Biochemist: The target is a GyrI-like small molecule binding domain-containing protein from Enterococcus.

Target sequence: MEFSYQRVKKDDRAIIGVQGIGDVLTSEEWVPTLWFSLEEKLPDILEQLAIPEESIPCWGIMSDAKEWLSPWIDGEGLYLAGIDVPLQMTCPPGWHRSILPAMEYIVIRTTIPLVSEAVRFLFETVVPDEGIEIIGAIQEYYGPDYLPGEISLYAPINMG

Starting minibinder: MLSEEKMERFREVLRPYRRPYPILLRVFFRIYEDGERRGLSPEEIKEVAKERFERIKKNLNEKQAKIVDDMVEKMEEVFEQ

Computed backbone of the complex, before any changes:
Amino acid sequence: MEFSYQRVKKDDRAIIGVQGIGDVLTSEEWVPTLWFSLEEKLPDILEQLAIPEESIPCWGIMSDAKEWLSPWIDGEGLYLAGIDVPLQMTCPPGWHRSILPAMEYIVIRTTIPLVSEAVRFLFETVVPDEGIEIIGAIQEYYGPDYLPGEISLYAPINMG
Amino acid sequence: MLSEEKMERFREVLRPYRRPYPILLRVFFRIYEDGERRGLSPEEIKEVAKERFERIKKNLNEKQAKIVDDMVEKMEEVFEQ
Repeated sequence: MEFSYQRVKKDDRAIIGVQGIGDVLTSEEWVPTLWFSLEEKLPDILEQLAIPEESIPCWGIMSDAKEWLSPWIDGEGLYLAGIDVPLQMTCPPGWHRSILPAMEYIVIRTTIPLVSEAVRFLFETVVPDEGIEIIGAIQEYYGPDYLPGEISLYAPINMG
Repeated sequence: MLSEEKMERFREVLRPYRRPYPILLRVFFRIYEDGERRGLSPEEIKEVAKERFERIKKNLNEKQAKIVDDMVEKMEEVFEQ
């Protein structure tokens, strides 16, 4: 199966939200609670964000538990359900903040049922065709204008 | 897999739930598509889903658990159309 993709560069960025630690095999049991927690917390900071709540893009940031932003393939990992904020924003009490360094990504916009196929396409087709290497965990993006079940996969390929 | 019409219907019923809906929809689709591929009956698939969402709800407060129940009911109604 083939997918459209593009290269995207992003500068250093701050993500704030709700972070959990757990095993990849049980992630469907504990990751949803992070998103519910984020939804409950967001009203507390809406005035600081300076954008309408319905316009807030959301991220699922994944990492191996032992090395920040390394691929989370098996065992224990970190998941941050969060939003982009200005780098200088003070992290509110009870929130987690992570800094993602400037990176270049391969980005695939797809649907949730096709995520496994899109990841396979990334590694089996895009990587060899572009002559690139995936250097970190694939991150999830949920845009405010996305249809239900739509997702973008951000696969880091370069620092800087 | 899903028609454009059915995807639009999912969007309509799930929009009020905002940020949790993509993750719960992800769990829902995995259960139902896997169950159909395995040849499970609709009733067997609903039982698998009930058990999985009960485990999710163990980590949620009462208000959030009611939201999960409501979302699951709506997703099942759309899927069965």

Structural biologist: All structures and binding changes here are computed, with none confirmed by measurement.

Biochemist: In the binder, Arg11 touches target Leu147, and Arg26 touches target Ile112 and salt-bridges Glu140. Is binding preserved in R11L/R26Q?

Structural biologist: Essentially, by prediction, so the starting design remains the current lead. Leu11 meets target Gly149, while Gln26 keeps Ile112 and hydrogen-bonds to Glu140. That salt bridge looks dispensable.

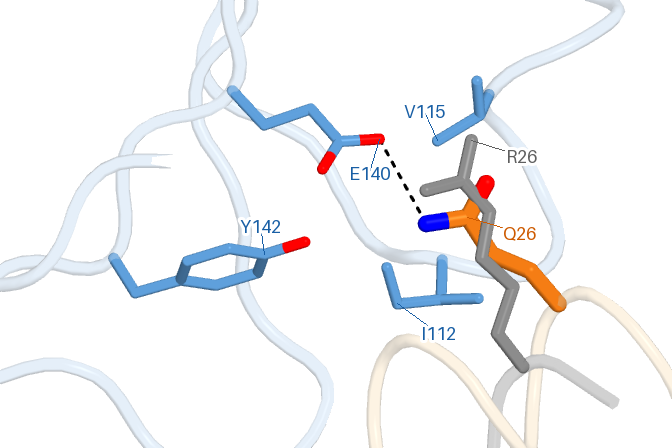
R26Q near target Ile112 and Glu140, with the old side chain gray, the new orange and target residues blue. Each close-up shows one of several predicted models, with close polar atoms joined by dashes; the discussion ignores those that don't recur across predictions.

Biochemist: Leu60, in a binder loop, rests on target Thr33 and Phe36. What's the verdict on L60Y?

Structural biologist: Unfavorable: much weaker predicted binding. Tyrosine adds target Pro32, but binder Arg19 loses its hold on Trp35, Leu42 and Glu53. The larger ring may disturb the fit.

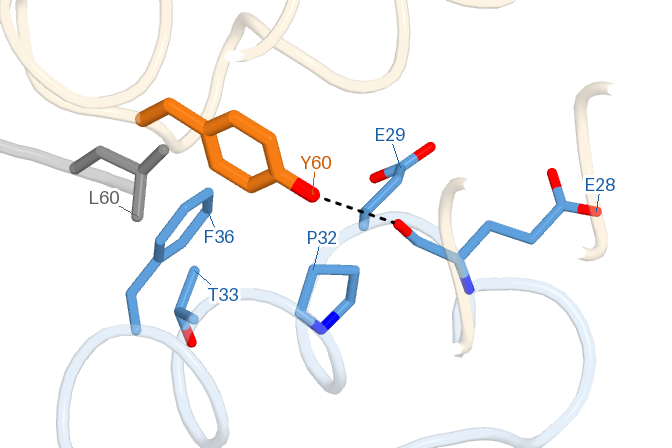
L60Y beside target Pro32, Thr33 and Phe36.

Biochemist: Binder loop residue Tyr21 lies against target Pro148. How does Y21H affect the favorability of binding?

Structural biologist: It goes up in the model, making this the current lead. Histidine keeps Pro148 and hydrogen-bonds to the target's Gly149 backbone. A smaller polar ring may fit better here.

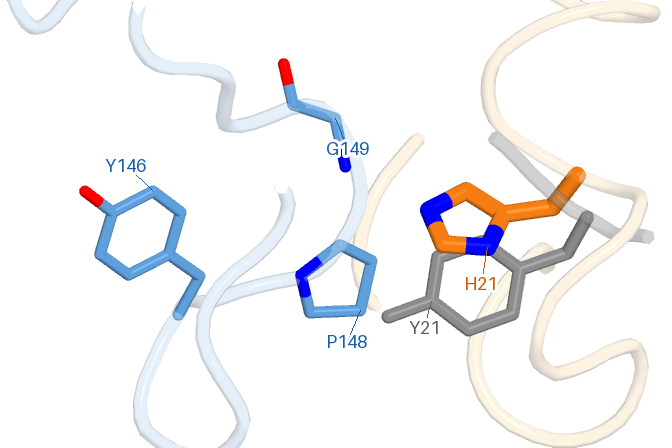
Y21H near target Pro148 and Gly149.

Biochemist: Gln64, on the binder's fourth helix, touches target Phe36 and hydrogen-bonds to Glu40. Arg26 still meets Ile112 and Glu140. What's R26L/Q64R likely to do to binding?

Structural biologist: Likely enhance it, and both mutations carry forward. Leu26 keeps only the hydrophobic Ile112 contact. Arg64 retains Phe36, hydrogen-bonds to target Ser37 and salt-bridges Glu40. Either could be responsible.

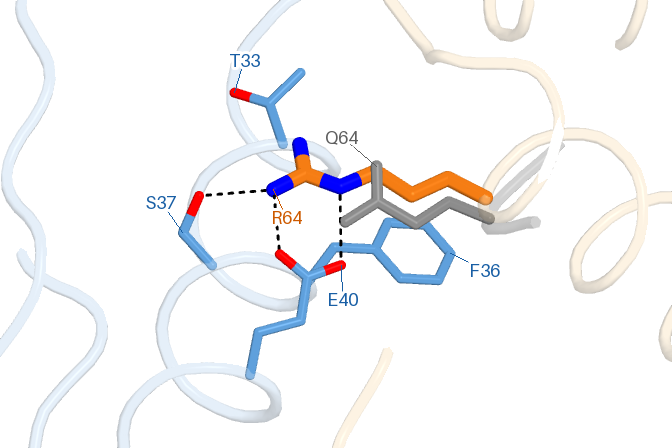
Q64R with target Phe36, Ser37 and Glu40.

Biochemist: Binder Arg11 now touches target Leu147 and pairs with Glu150, while Pro22, early in the second helix, sits against target Trp35 and Tyr142. Is R11Y/P22T a stronger or weaker binder?

Structural biologist: Far weaker, as modelled, so we keep the current lead. Tyr11 reaches target Thr111, Pro148 and Gly149, but loses the salt bridge. Thr22 leaves both aromatics for Pro148. Losing proline's packing may matter, though neither mutation is isolated.

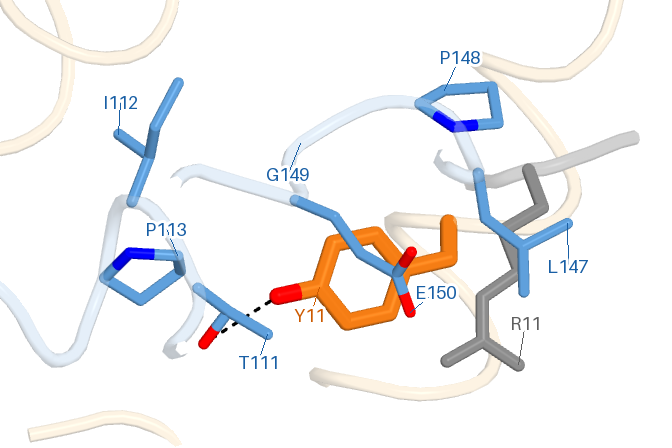
R11Y among target Thr111, Pro148, Gly149 and Glu150.

Biochemist: Binder Pro20 nestles against target Trp35, Cys58 and Tyr142. Does P20E preserve binding?

Structural biologist: No, it's predicted to fall sharply, and the variant can't be placed reliably on the target. A carboxylate probably suits this largely nonpolar site poorly, and the loop loses proline's rigidity.

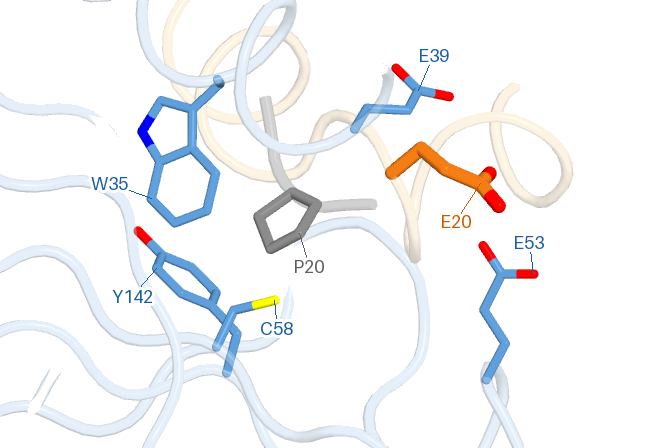
P20E overlaid on the earlier pose, near target Trp35, Cys58 and Tyr142.

Biochemist: Near the binder's N-terminus, Leu2 only grazes target Pro113, and Arg11 still meets Leu147 and Glu150. What's the verdict on L2I/R11Q?

Structural biologist: Favorable: stronger predicted binding, giving us a new current lead. Ile2 settles onto Pro113. Gln11 gives up the salt bridge but touches Leu147 and Pro148, hydrogen-bonding to the latter's backbone. Binder Met7 also gains target Gly149. Closer packing may explain it, with the credit unresolved.

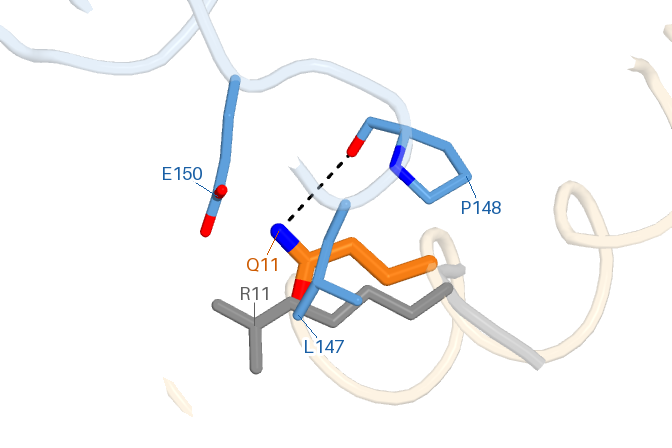
R11Q beside target Leu147, Pro148 and Glu150.

Biochemist: Back to binder Pro22, against target Trp35 and Tyr142. How does P22D affect favorability?

Structural biologist: It drops steeply in the prediction. Asp22 moves to target Pro148 and hydrogen-bonds to the Gly149 backbone, while binder Pro20 loses Tyr142. As with threonine, the aromatic contacts vanish, suggesting proline's ring helps seat this segment.

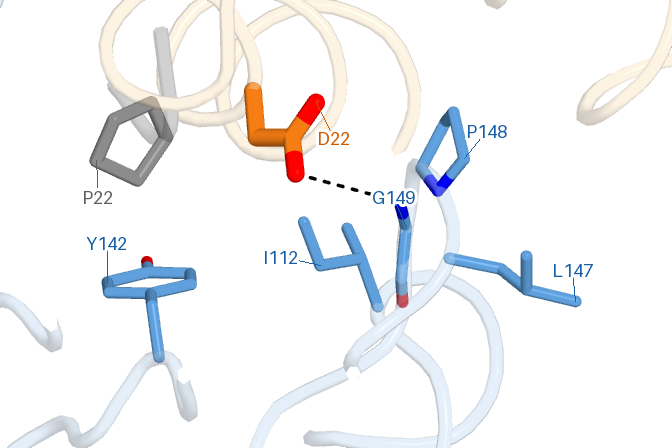
P22D near target Tyr142, Pro148 and Gly149, with the old binder overlaid on the new pose.

Biochemist: What's P22D/L60Y likely to do, changing that proline plus the leucine on target Thr33 and Phe36?

Structural biologist: Likely diminish binding greatly. Tyr60 keeps both partners and hydrogen-bonds to Thr33, but Asp22 again abandons the aromatics. Each mutation fares badly alone, and pairing them brings no rescue.

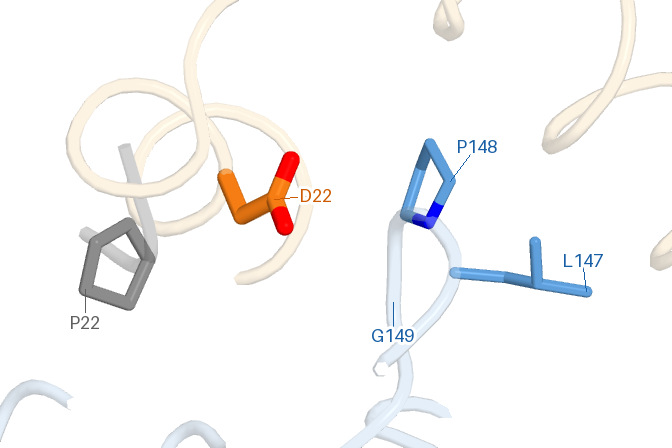
P22D near target Pro148, with the old binder superimposed on the new pose.

Biochemist: In the current lead, His21 has shifted onto target Trp35 and Phe36, and Leu60 still touches Thr33 and Phe36. Would H21F/L60R bind more strongly or weakly?

Structural biologist: Much more weakly, the model says. Phe21 keeps Phe36 but trades Trp35 for target Glu39, and Arg60 finds no lasting partner. Lost hydrophobic packing at binder position 60 is plausible, though phenylalanine may contribute.

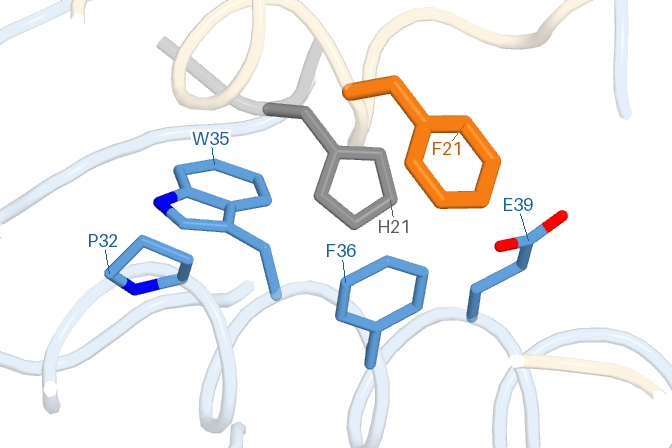
H21F with target Trp35, Phe36 and Glu39.

Biochemist: Ile23, on the binder's second helix, contacts target Glu28, Val31 and Pro32. Is binding preserved in I23S/L60Y, which also replaces that leucine on Phe36?

Structural biologist: No, predicted binding is reduced. The shorter serine loses Glu28, while Tyr60 keeps Thr33 and Phe36. Since L60Y hurts alone in the starting design, serine can't be singled out.

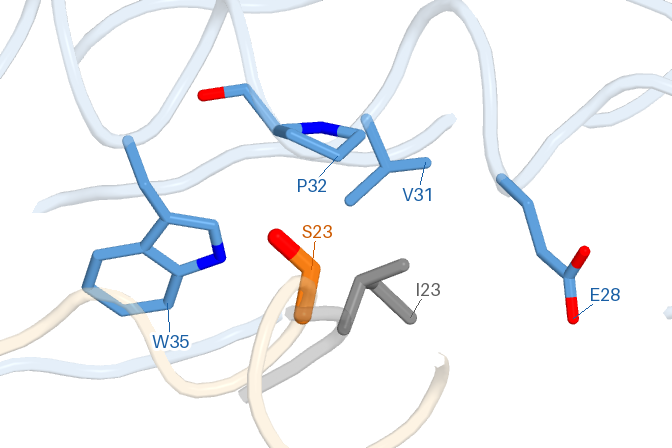
I23S near target Glu28, Val31 and Pro32.

Biochemist: Binder Phe29 leans on target Pro113, while Lys57 has no regular target partner. What's the verdict on F29I/K57V?

Structural biologist: Unfavorable: far weaker computed binding. Ile29 still touches Pro113 and Val57 stays off the target, so their contacts don't explain it. Two beta-branched residues might destabilize the binder's helices.

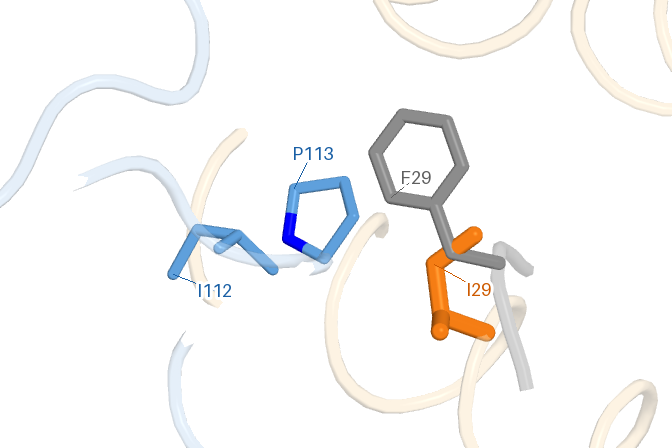
F29I beside target Ile112 and Pro113.

Biochemist: Met7, on the binder's first helix, spans target Thr111, Pro113 and Gly149, and binder Ile67 touches Phe36. How does M7A/I67T affect favorability?

Structural biologist: It's predicted to fall a long way. Ala7 reaches only Pro113, and Thr67 offers Phe36 a more polar surface. Both probably sacrifice hydrophobic packing, in unknown proportions.

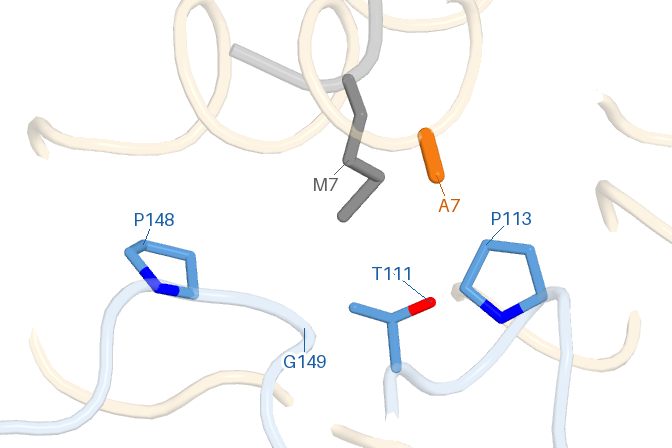
M7A with target Thr111, Pro113 and Gly149.

Biochemist: What's M7A/P20E likely to do, replacing that methionine and the proline on target Trp35, Cys58 and Tyr142?

Structural biologist: Likely diminish binding severely, and the modelled pose shifts. Ala7 again keeps only Pro113, and Glu20 leaves its site for target Glu39, a like charge. P20E alone is damaging enough to account for this.

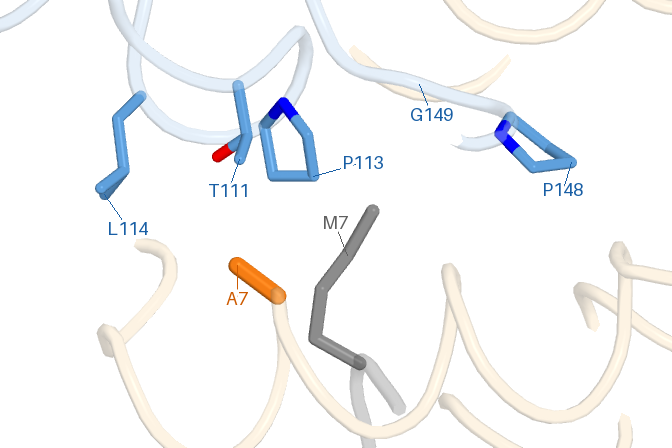
M7A near target Thr111, Pro113 and Leu114.

Biochemist: Binder Glu33 just brushes target Pro113, and binder Ile56, on the third helix, touches target Glu28. Is E33I/I56D stronger or weaker?

Structural biologist: Much weaker, by prediction. Ile33 gains packing against Pro113, but Asp56 loses contact with the target. Repulsion from Glu28 is a possible cause, though the mutations come together.

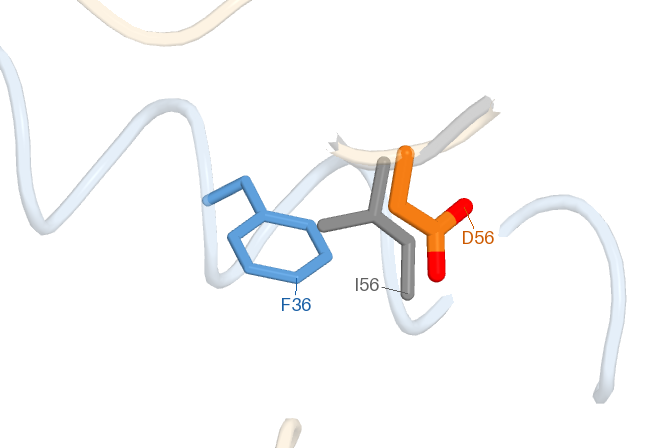
I56D and target Phe36, with the old binder overlaid on the new pose.

Biochemist: Is binding preserved in E33R/I67M, changing that glutamate near target Pro113 and the isoleucine on Phe36?

Structural biologist: No, it's greatly reduced in the model. Arg33 salt-bridges target Glu117 and Met67 keeps Phe36, although binder His21 loses Trp35. The contacts don't readily explain so large a drop.

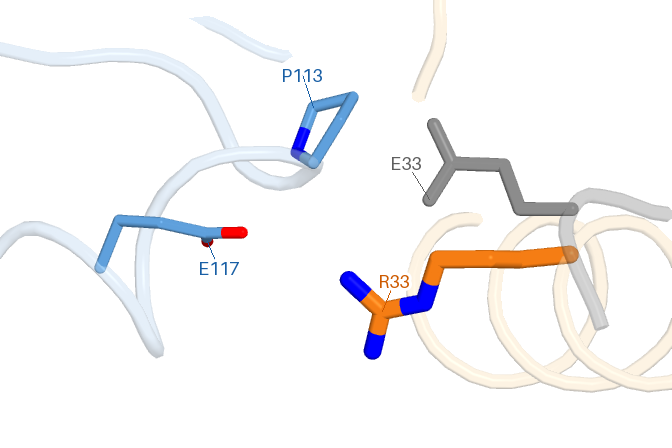
E33R with target Pro113 and Glu117.

Biochemist: Which design comes out best overall?

Structural biologist: The one carrying L2I/R11Q/Y21H/R26L/Q64R, with a confidently modelled interface and predicted binding far better than at the start.

Final sequence: MISEEKMERFQEVLRPYRRPHPILLLVFFRIYEDGERRGLSPEEIKEVAKERFERIKKNLNEKRAKIVDDMVEKMEEVFEQ

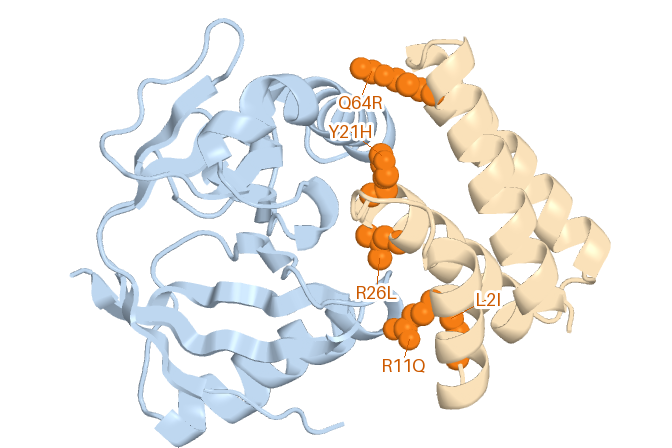
The final complex, with the target pale blue, the binder pale orange and side chains differing from the start as orange spheres.

Biochemist: So what does this target want from a binder?

Structural biologist: The predictions favor a nonpolar center: binder Pro20 and Pro22 against target Trp35 and Tyr142, with His21 alongside. Binder Leu24, Leu60, Ile67 and Val68 surround target Phe36, and Ile23 covers target Val31 and Pro32. On the target's Ile112 and Pro113 patch, the best design places hydrophobic Ile2, Met7, Leu26 and Phe29.

Around that center, it uses binder Gln11 to hydrogen-bond to the target's Pro148 backbone, and Arg18, Arg52 and Arg64 to pair with target Glu54, Glu28 and Glu40. Several of these choices are supported only in combination, or never varied.

The predictions argue most clearly against acids at binder positions 20 and 22 and tyrosine at 60, and more tentatively against shrinking Met7 or putting charge at 56 or 60. An added salt bridge or hydrogen bond is no guarantee of better predicted binding.